The surface this nanobody covers on a BrnT family toxin from Erwiniaceae is made largely of strands, bordered by a loop and parts of helices. It presents aromatic and aliphatic side chains alongside backbone groups available for hydrogen bonding.

Target sequence: MPLLYLHHGYTYEWDSKKAQHNLDKHKISFELACEVFDDPNILSTRDLSEIYGEERWQHLGEIKGCVVLLVVSTDRNDNIRIISARKALPKEIGRYRQW

Starting nanobody: QVQLVESGGGLVQAGGSLRLSCAASGFTGSIDKMGWYRQAPGKEREFVAAILSIGGITYYADSVKGRFTISRDNAKNTVYLQMNSLKPEDTAVYYCAVRAQEEGGPPFLVLYWGQGTQVTVSS

Numbering runs sequentially along each chain, not by an antibody scheme. At the start, the binder's CDR1 meets target P40, S44 and R46, CDR2 covers the area around target F37, and CDR3 lies against target L43, T45 and W99. Every structure and binding outcome here is computed, not measured. Each step applies one or more swaps to the working design, the best binder so far.

Does I54F in CDR2 cost us anything in binding to the target?

Prediction: No, it gains binding. The isoleucine touches target W57, H59 and D75. Phenylalanine keeps these and also reaches F37, S73, T74 and I80, suggesting that the larger nonpolar ring fills a pocket more completely. I54F enters the working design.

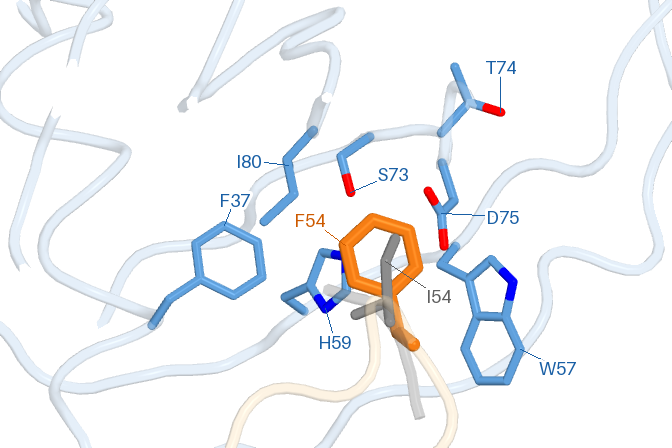
I54F, with the old side chain gray, the new one orange, and target F37, W57, H59, S73, T74, D75 and I80 blue. Only one of the repeated predictions is pictured each time, with dashes for its possible hydrogen bonds; a bond that most other predictions lack is treated as absent in the text.

Is the D32E/I57Y variant predicted to strengthen or weaken binding?

Prediction: It weakens it greatly. In the working design, CDR1's D32 rests on target S44, and CDR2's I57 nestles against target Y10, F37 and I80. The variant cannot be placed reliably, and this step alone cannot separate the two swaps. The pair is dropped.

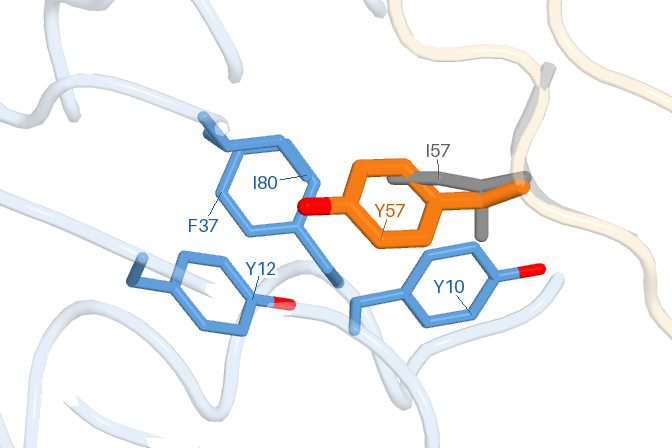
I57Y, overlaid on the earlier design's pose, near target Y10, Y12, F37 and I80.

Assess whether I57R damages binding to the target.

Prediction: It does; binding suffers badly. Arginine brings a long, charged side chain to the hydrophobic patch of target Y10, F37 and I80. That mismatch may be why no dependable complex emerges. I57 stays.

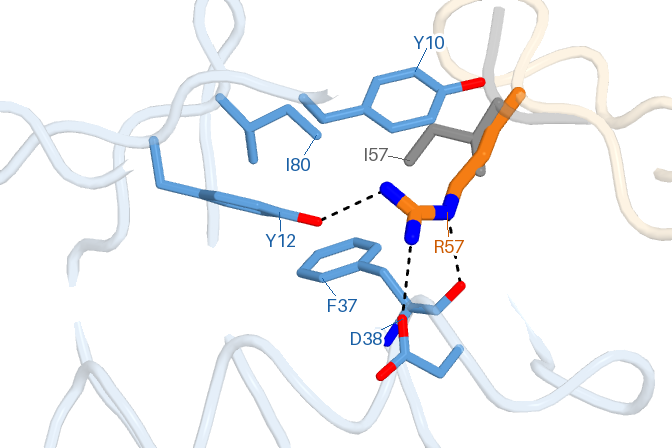
I57R beside target Y10, Y12, F37, D38 and I80.

What does F54H do to affinity for the target?

Prediction: It sharply reduces the expected affinity. The binder's placement becomes uncertain. Histidine is aromatic but smaller and more polar than phenylalanine, so a ring alone seems insufficient for the pocket lined by target F37, W57 and I80. F54 stays.

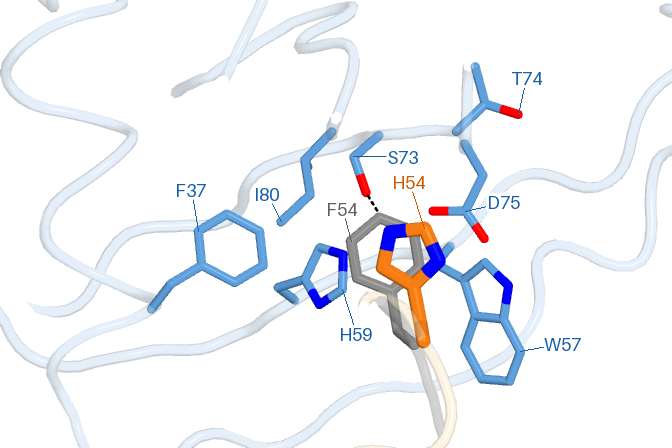
F54H among target F37, W57, H59, D75 and I80.

What verdict would you give D32E/T58I for binding the target?

Prediction: Favourable; modelled binding goes up. Binder D32 only packs against target S44 in the working design, whereas the longer glutamate also hydrogen-bonds to its backbone. CDR2 position 58 bonds to target Y10 through its own backbone before and after. Elsewhere, binder Y59 gains contact with target I42, and binder Q101 packs against target R46 and bonds to its backbone.

Both swaps are carried forward, though neither can take sole credit. Since E32 is tolerated here, I57Y is the likelier cause of the earlier pair's loss.

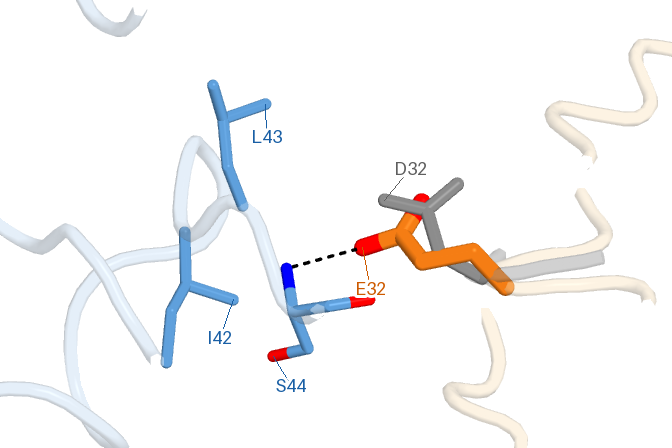
D32E alongside target I42, L43 and S44.

If you tried F54Y in the binder, what outcome would you anticipate?

Prediction: A steep decline. Tyrosine retains most of the ring's contacts and hydrogen-bonds to target S73 and D75, but stops packing against S73 and T74. Binder I57 loses target I80, and binder Q101 loses target T45 and its bond to R46, although new contacts form with target D38, P40 and S44. Accommodating the hydroxyl may shift the binder at a cost the new bonds do not repay. F54 stays.

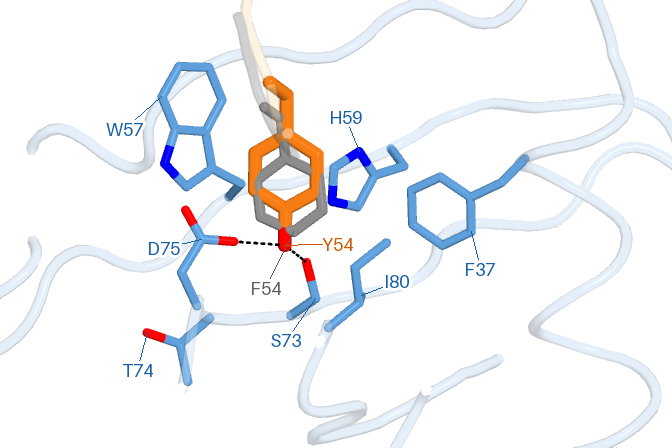
F54Y with target F37, W57, H59, S73, T74, D75 and I80.

Does L52R/S53R in CDR2 cost us anything in binding?

Prediction: Yes, a great deal of binding is lost. Binder L52 lies against target I42, while binder S53 only grazes target W57. With two arginines there is no trustworthy pose, perhaps because so much bulk and charge sits poorly beside these nonpolar groups. Neither swap is kept.

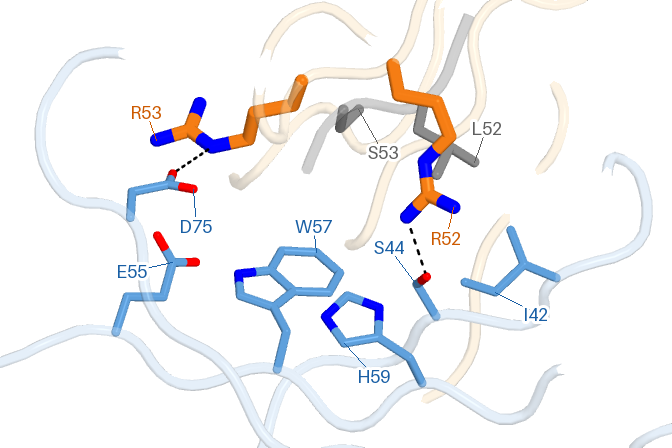
L52R/S53R near target I42, S44, E55, W57, H59 and D75.

Is G56L/L109Y predicted to strengthen or weaken binding?

Prediction: It weakens it markedly. CDR2 position 56 just brushes target Y10 with either residue. In CDR3, L109 touches target T45 and W99, but tyrosine keeps only T45. Binder F54 also loses target S73, and binder Q101 loses target T45 and its bond to R46. Added contacts at target D38 and P40 apparently do not compensate. Either swap could be responsible, and both are dropped.

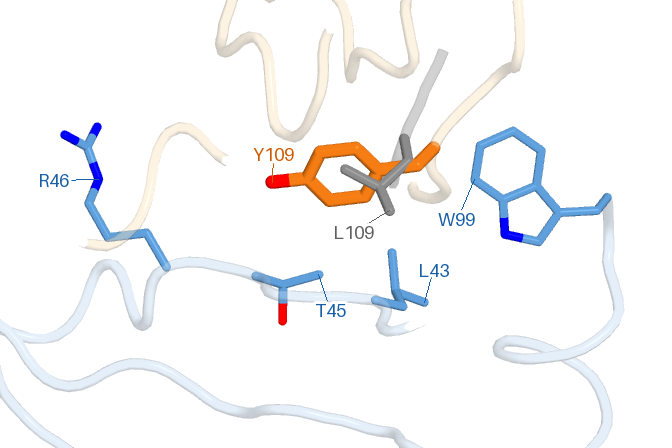
L109Y beside target L43, T45, R46 and W99.

Assess whether F54K/R99I damages binding to the target.

Prediction: It does, severely. No reliable pose is found. Lysine replaces the pocket-filling ring with a flexible, charged chain. In CDR3, isoleucine cannot offer a side-chain hydrogen bond in place of R99, which bonds to the backbone of target I42 and leans on W99. Both changes plausibly hurt, and the working design is unchanged.

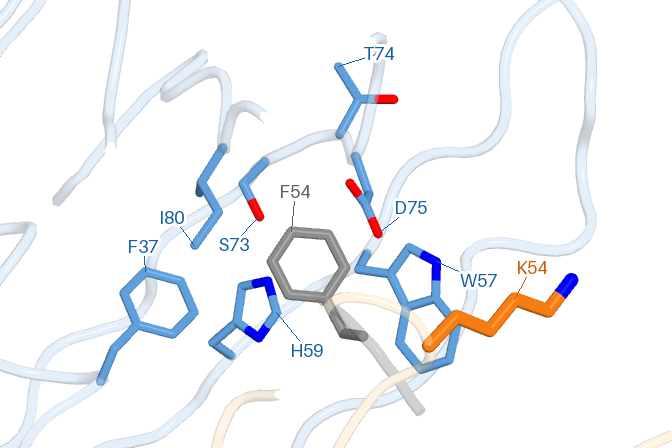
F54K, overlaid on the earlier design's pose, among target F37, W57, H59, D75 and I80.

A basic question: what does L52Y/F54R do to affinity?

Prediction: It reduces the expected affinity drastically. Tyrosine adds bulk where leucine meets target I42, and arginine brings charge to the phenylalanine's pocket. Target D75 might look like a salt-bridge partner, but there is no credible pose to support that. The effects cannot be separated, and the pair is discarded.

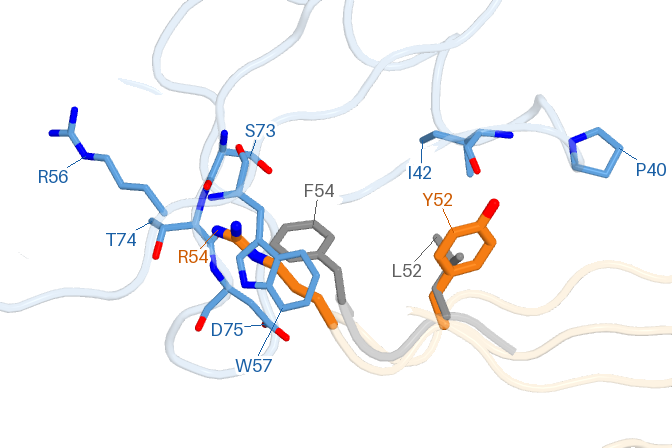
L52Y/F54R, overlaid on the earlier design's pose, near target P40, I42, W57, S73 and D75.

What verdict would you give Y59S/L109F?

Prediction: Strongly unfavourable; computed binding goes far down. CDR2's Y59 bonds to the backbone of target F37 and lies across F37, D39, P40 and I42, a span serine is probably too short to cover. Phenylalanine meanwhile enlarges the side chain facing target T45 and W99. The variant's position is uncertain, as is each swap's share of the loss. Neither is kept.

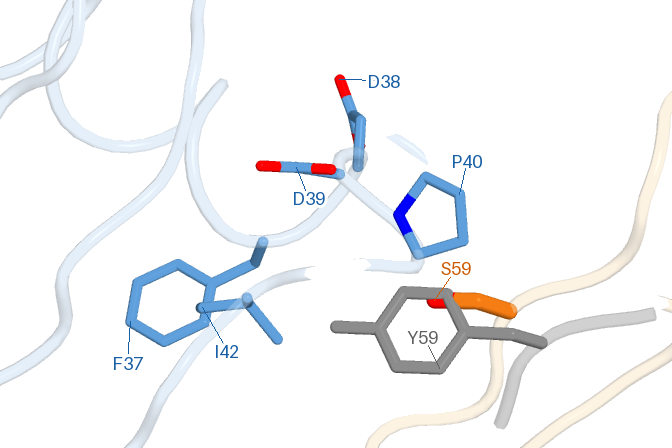
Y59S with target F37, D38, D39, P40 and I42.

If you tried Q101G in CDR3, what outcome would you anticipate?

Prediction: A decline. Glutamine lies against target T45 and R46 and hydrogen-bonds to the R46 backbone. Glycine makes no lasting contact, which probably loosens the hold on this strand. Q101 stays.

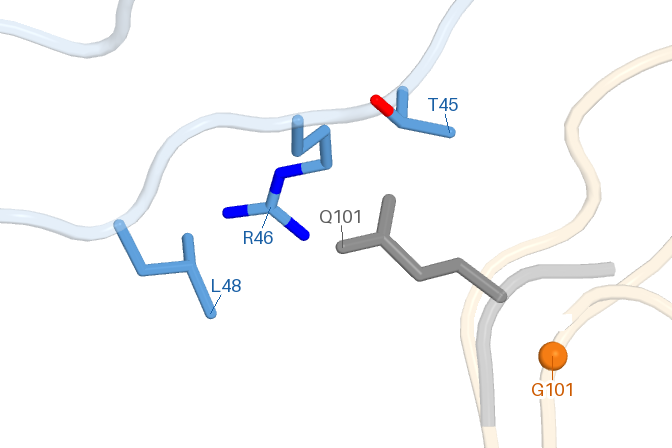
Q101G near target T45, R46 and L48.

Does K33R in CDR1 cost us anything in binding?

Prediction: No, it gains binding. Lysine hydrogen-bonds to the backbone of target P40. Arginine bonds to the backbones of both P40 and I42, probably because its broad guanidinium group can bridge carbonyls along this loop. K33R joins the working design.

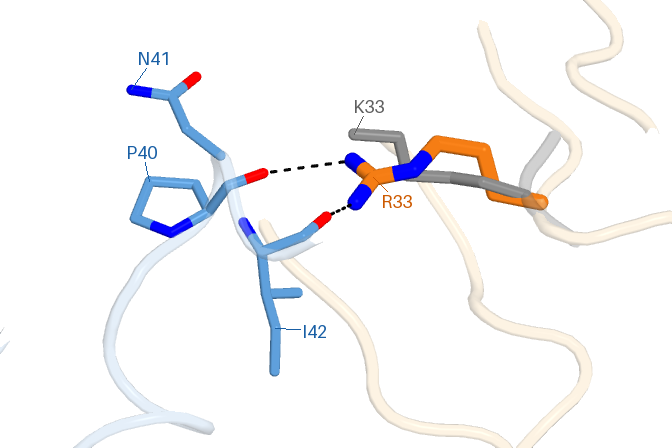
K33R beside target P40, N41 and I42.

Is I57T predicted to strengthen or weaken binding?

Prediction: It weakens it greatly. The binder no longer settles convincingly on the target. Threonine is branched like isoleucine but shorter and polar, and likely covers target Y10, F37 and I80 poorly. Together with the tyrosine and arginine variants, this suggests that both size and hydrophobicity matter here. I57 stays.

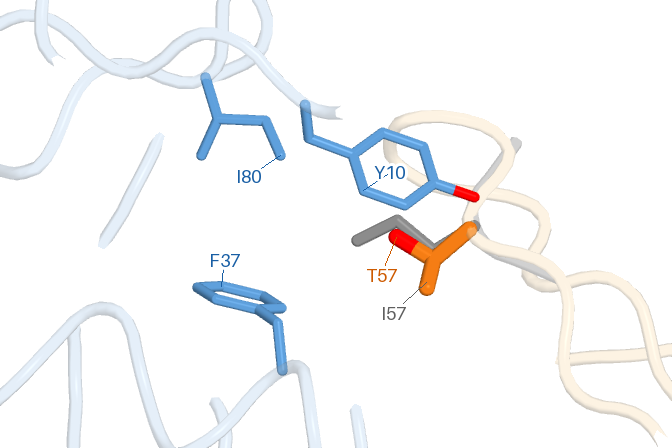
I57T, overlaid on the earlier design's pose, with target Y10, F37 and I80.

Assess whether Y59L damages binding to the target.

Prediction: It does; binding suffers heavily. Leucine touches target D38, D39 and P40, and binder F47 picks up P40. However, tyrosine's packing against target F37 and I42 disappears, along with its bond to the F37 backbone. Hydrophobic bulk alone seems unable to replace the ring and hydroxyl, so Y59 stays.

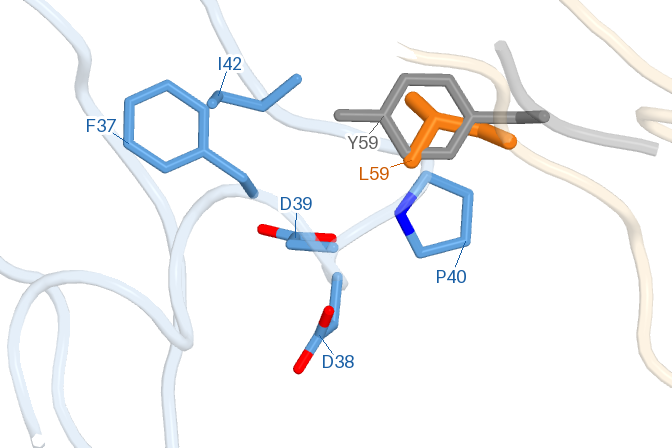
Y59L against target F37, D38, D39, P40 and I42.

What does G105Y/F108L in CDR3 do to affinity for the target?

Prediction: It raises the expected affinity. Neither position touches the target consistently, before or after, but binder P106 now meets target R95 in a helix. The swaps may reshape the loop, though their own contacts do not explain the gain and neither is tested alone. Both are kept.

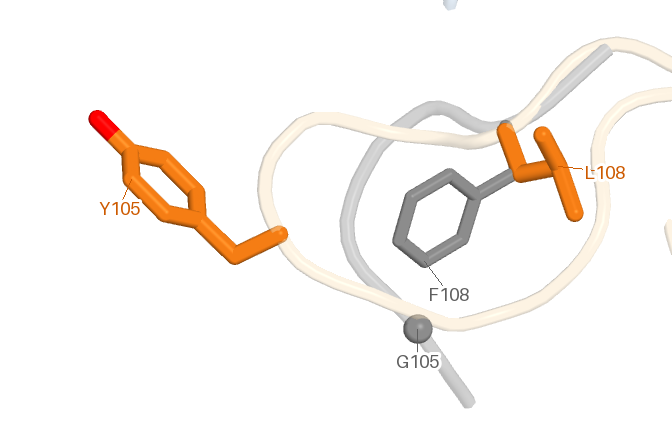
G105Y/F108L, with the old binder overlaid on the new pose and no target residue close enough to draw.

The best design overall carries D32E/K33R/I54F/T58I/G105Y/F108L. Its interface is modelled with confidence, and it is predicted to bind far better than the starting nanobody.

Final sequence: QVQLVESGGGLVQAGGSLRLSCAASGFTGSIERMGWYRQAPGKEREFVAAILSFGGIIYYADSVKGRFTISRDNAKNTVYLQMNSLKPEDTAVYYCAVRAQEEGYPPLLVLYWGQGTQVTVSS

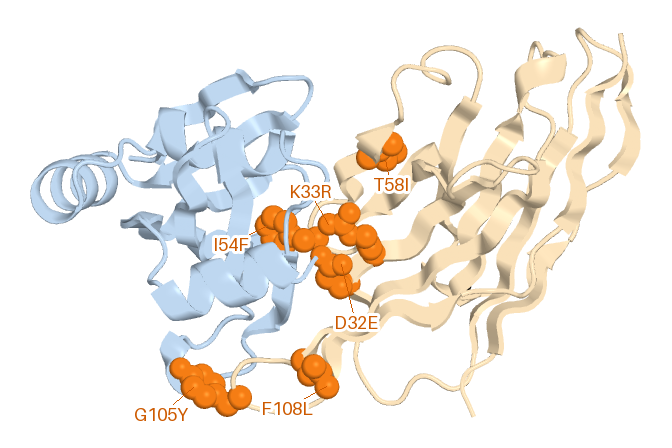
The whole final complex, with the target pale blue, the binder pale orange and the side chains that differ from the start as orange spheres.

The predictions favour a binder whose CDR2 fits closely around target F37. That means phenylalanine at 54 for the pocket by target W57 and H59, isoleucine at 57 against target Y10 and I80, and tyrosine at 59 for both packing and a bond to the target backbone.

Around this core, they favour long polar side chains that reach backbone groups: binder R33 to target P40 and I42, and binder Q101 to target R46. Binder E32 and R99 play similar roles, while L52 and L109 supply nonpolar packing, though these four are varied only in pairs. I58 is likewise favoured only alongside E32, and Y105 alongside L108.

The predictions argue against polar or charged replacements at 54 and 57, even close look-alikes, and against removing the ring at 59 or the side chain at 101. They also disfavour the bulkier pairs tried at 52/53 and 56/109. Extra hydrogen bonds appear to help this interface when they leave its hydrophobic core undisturbed.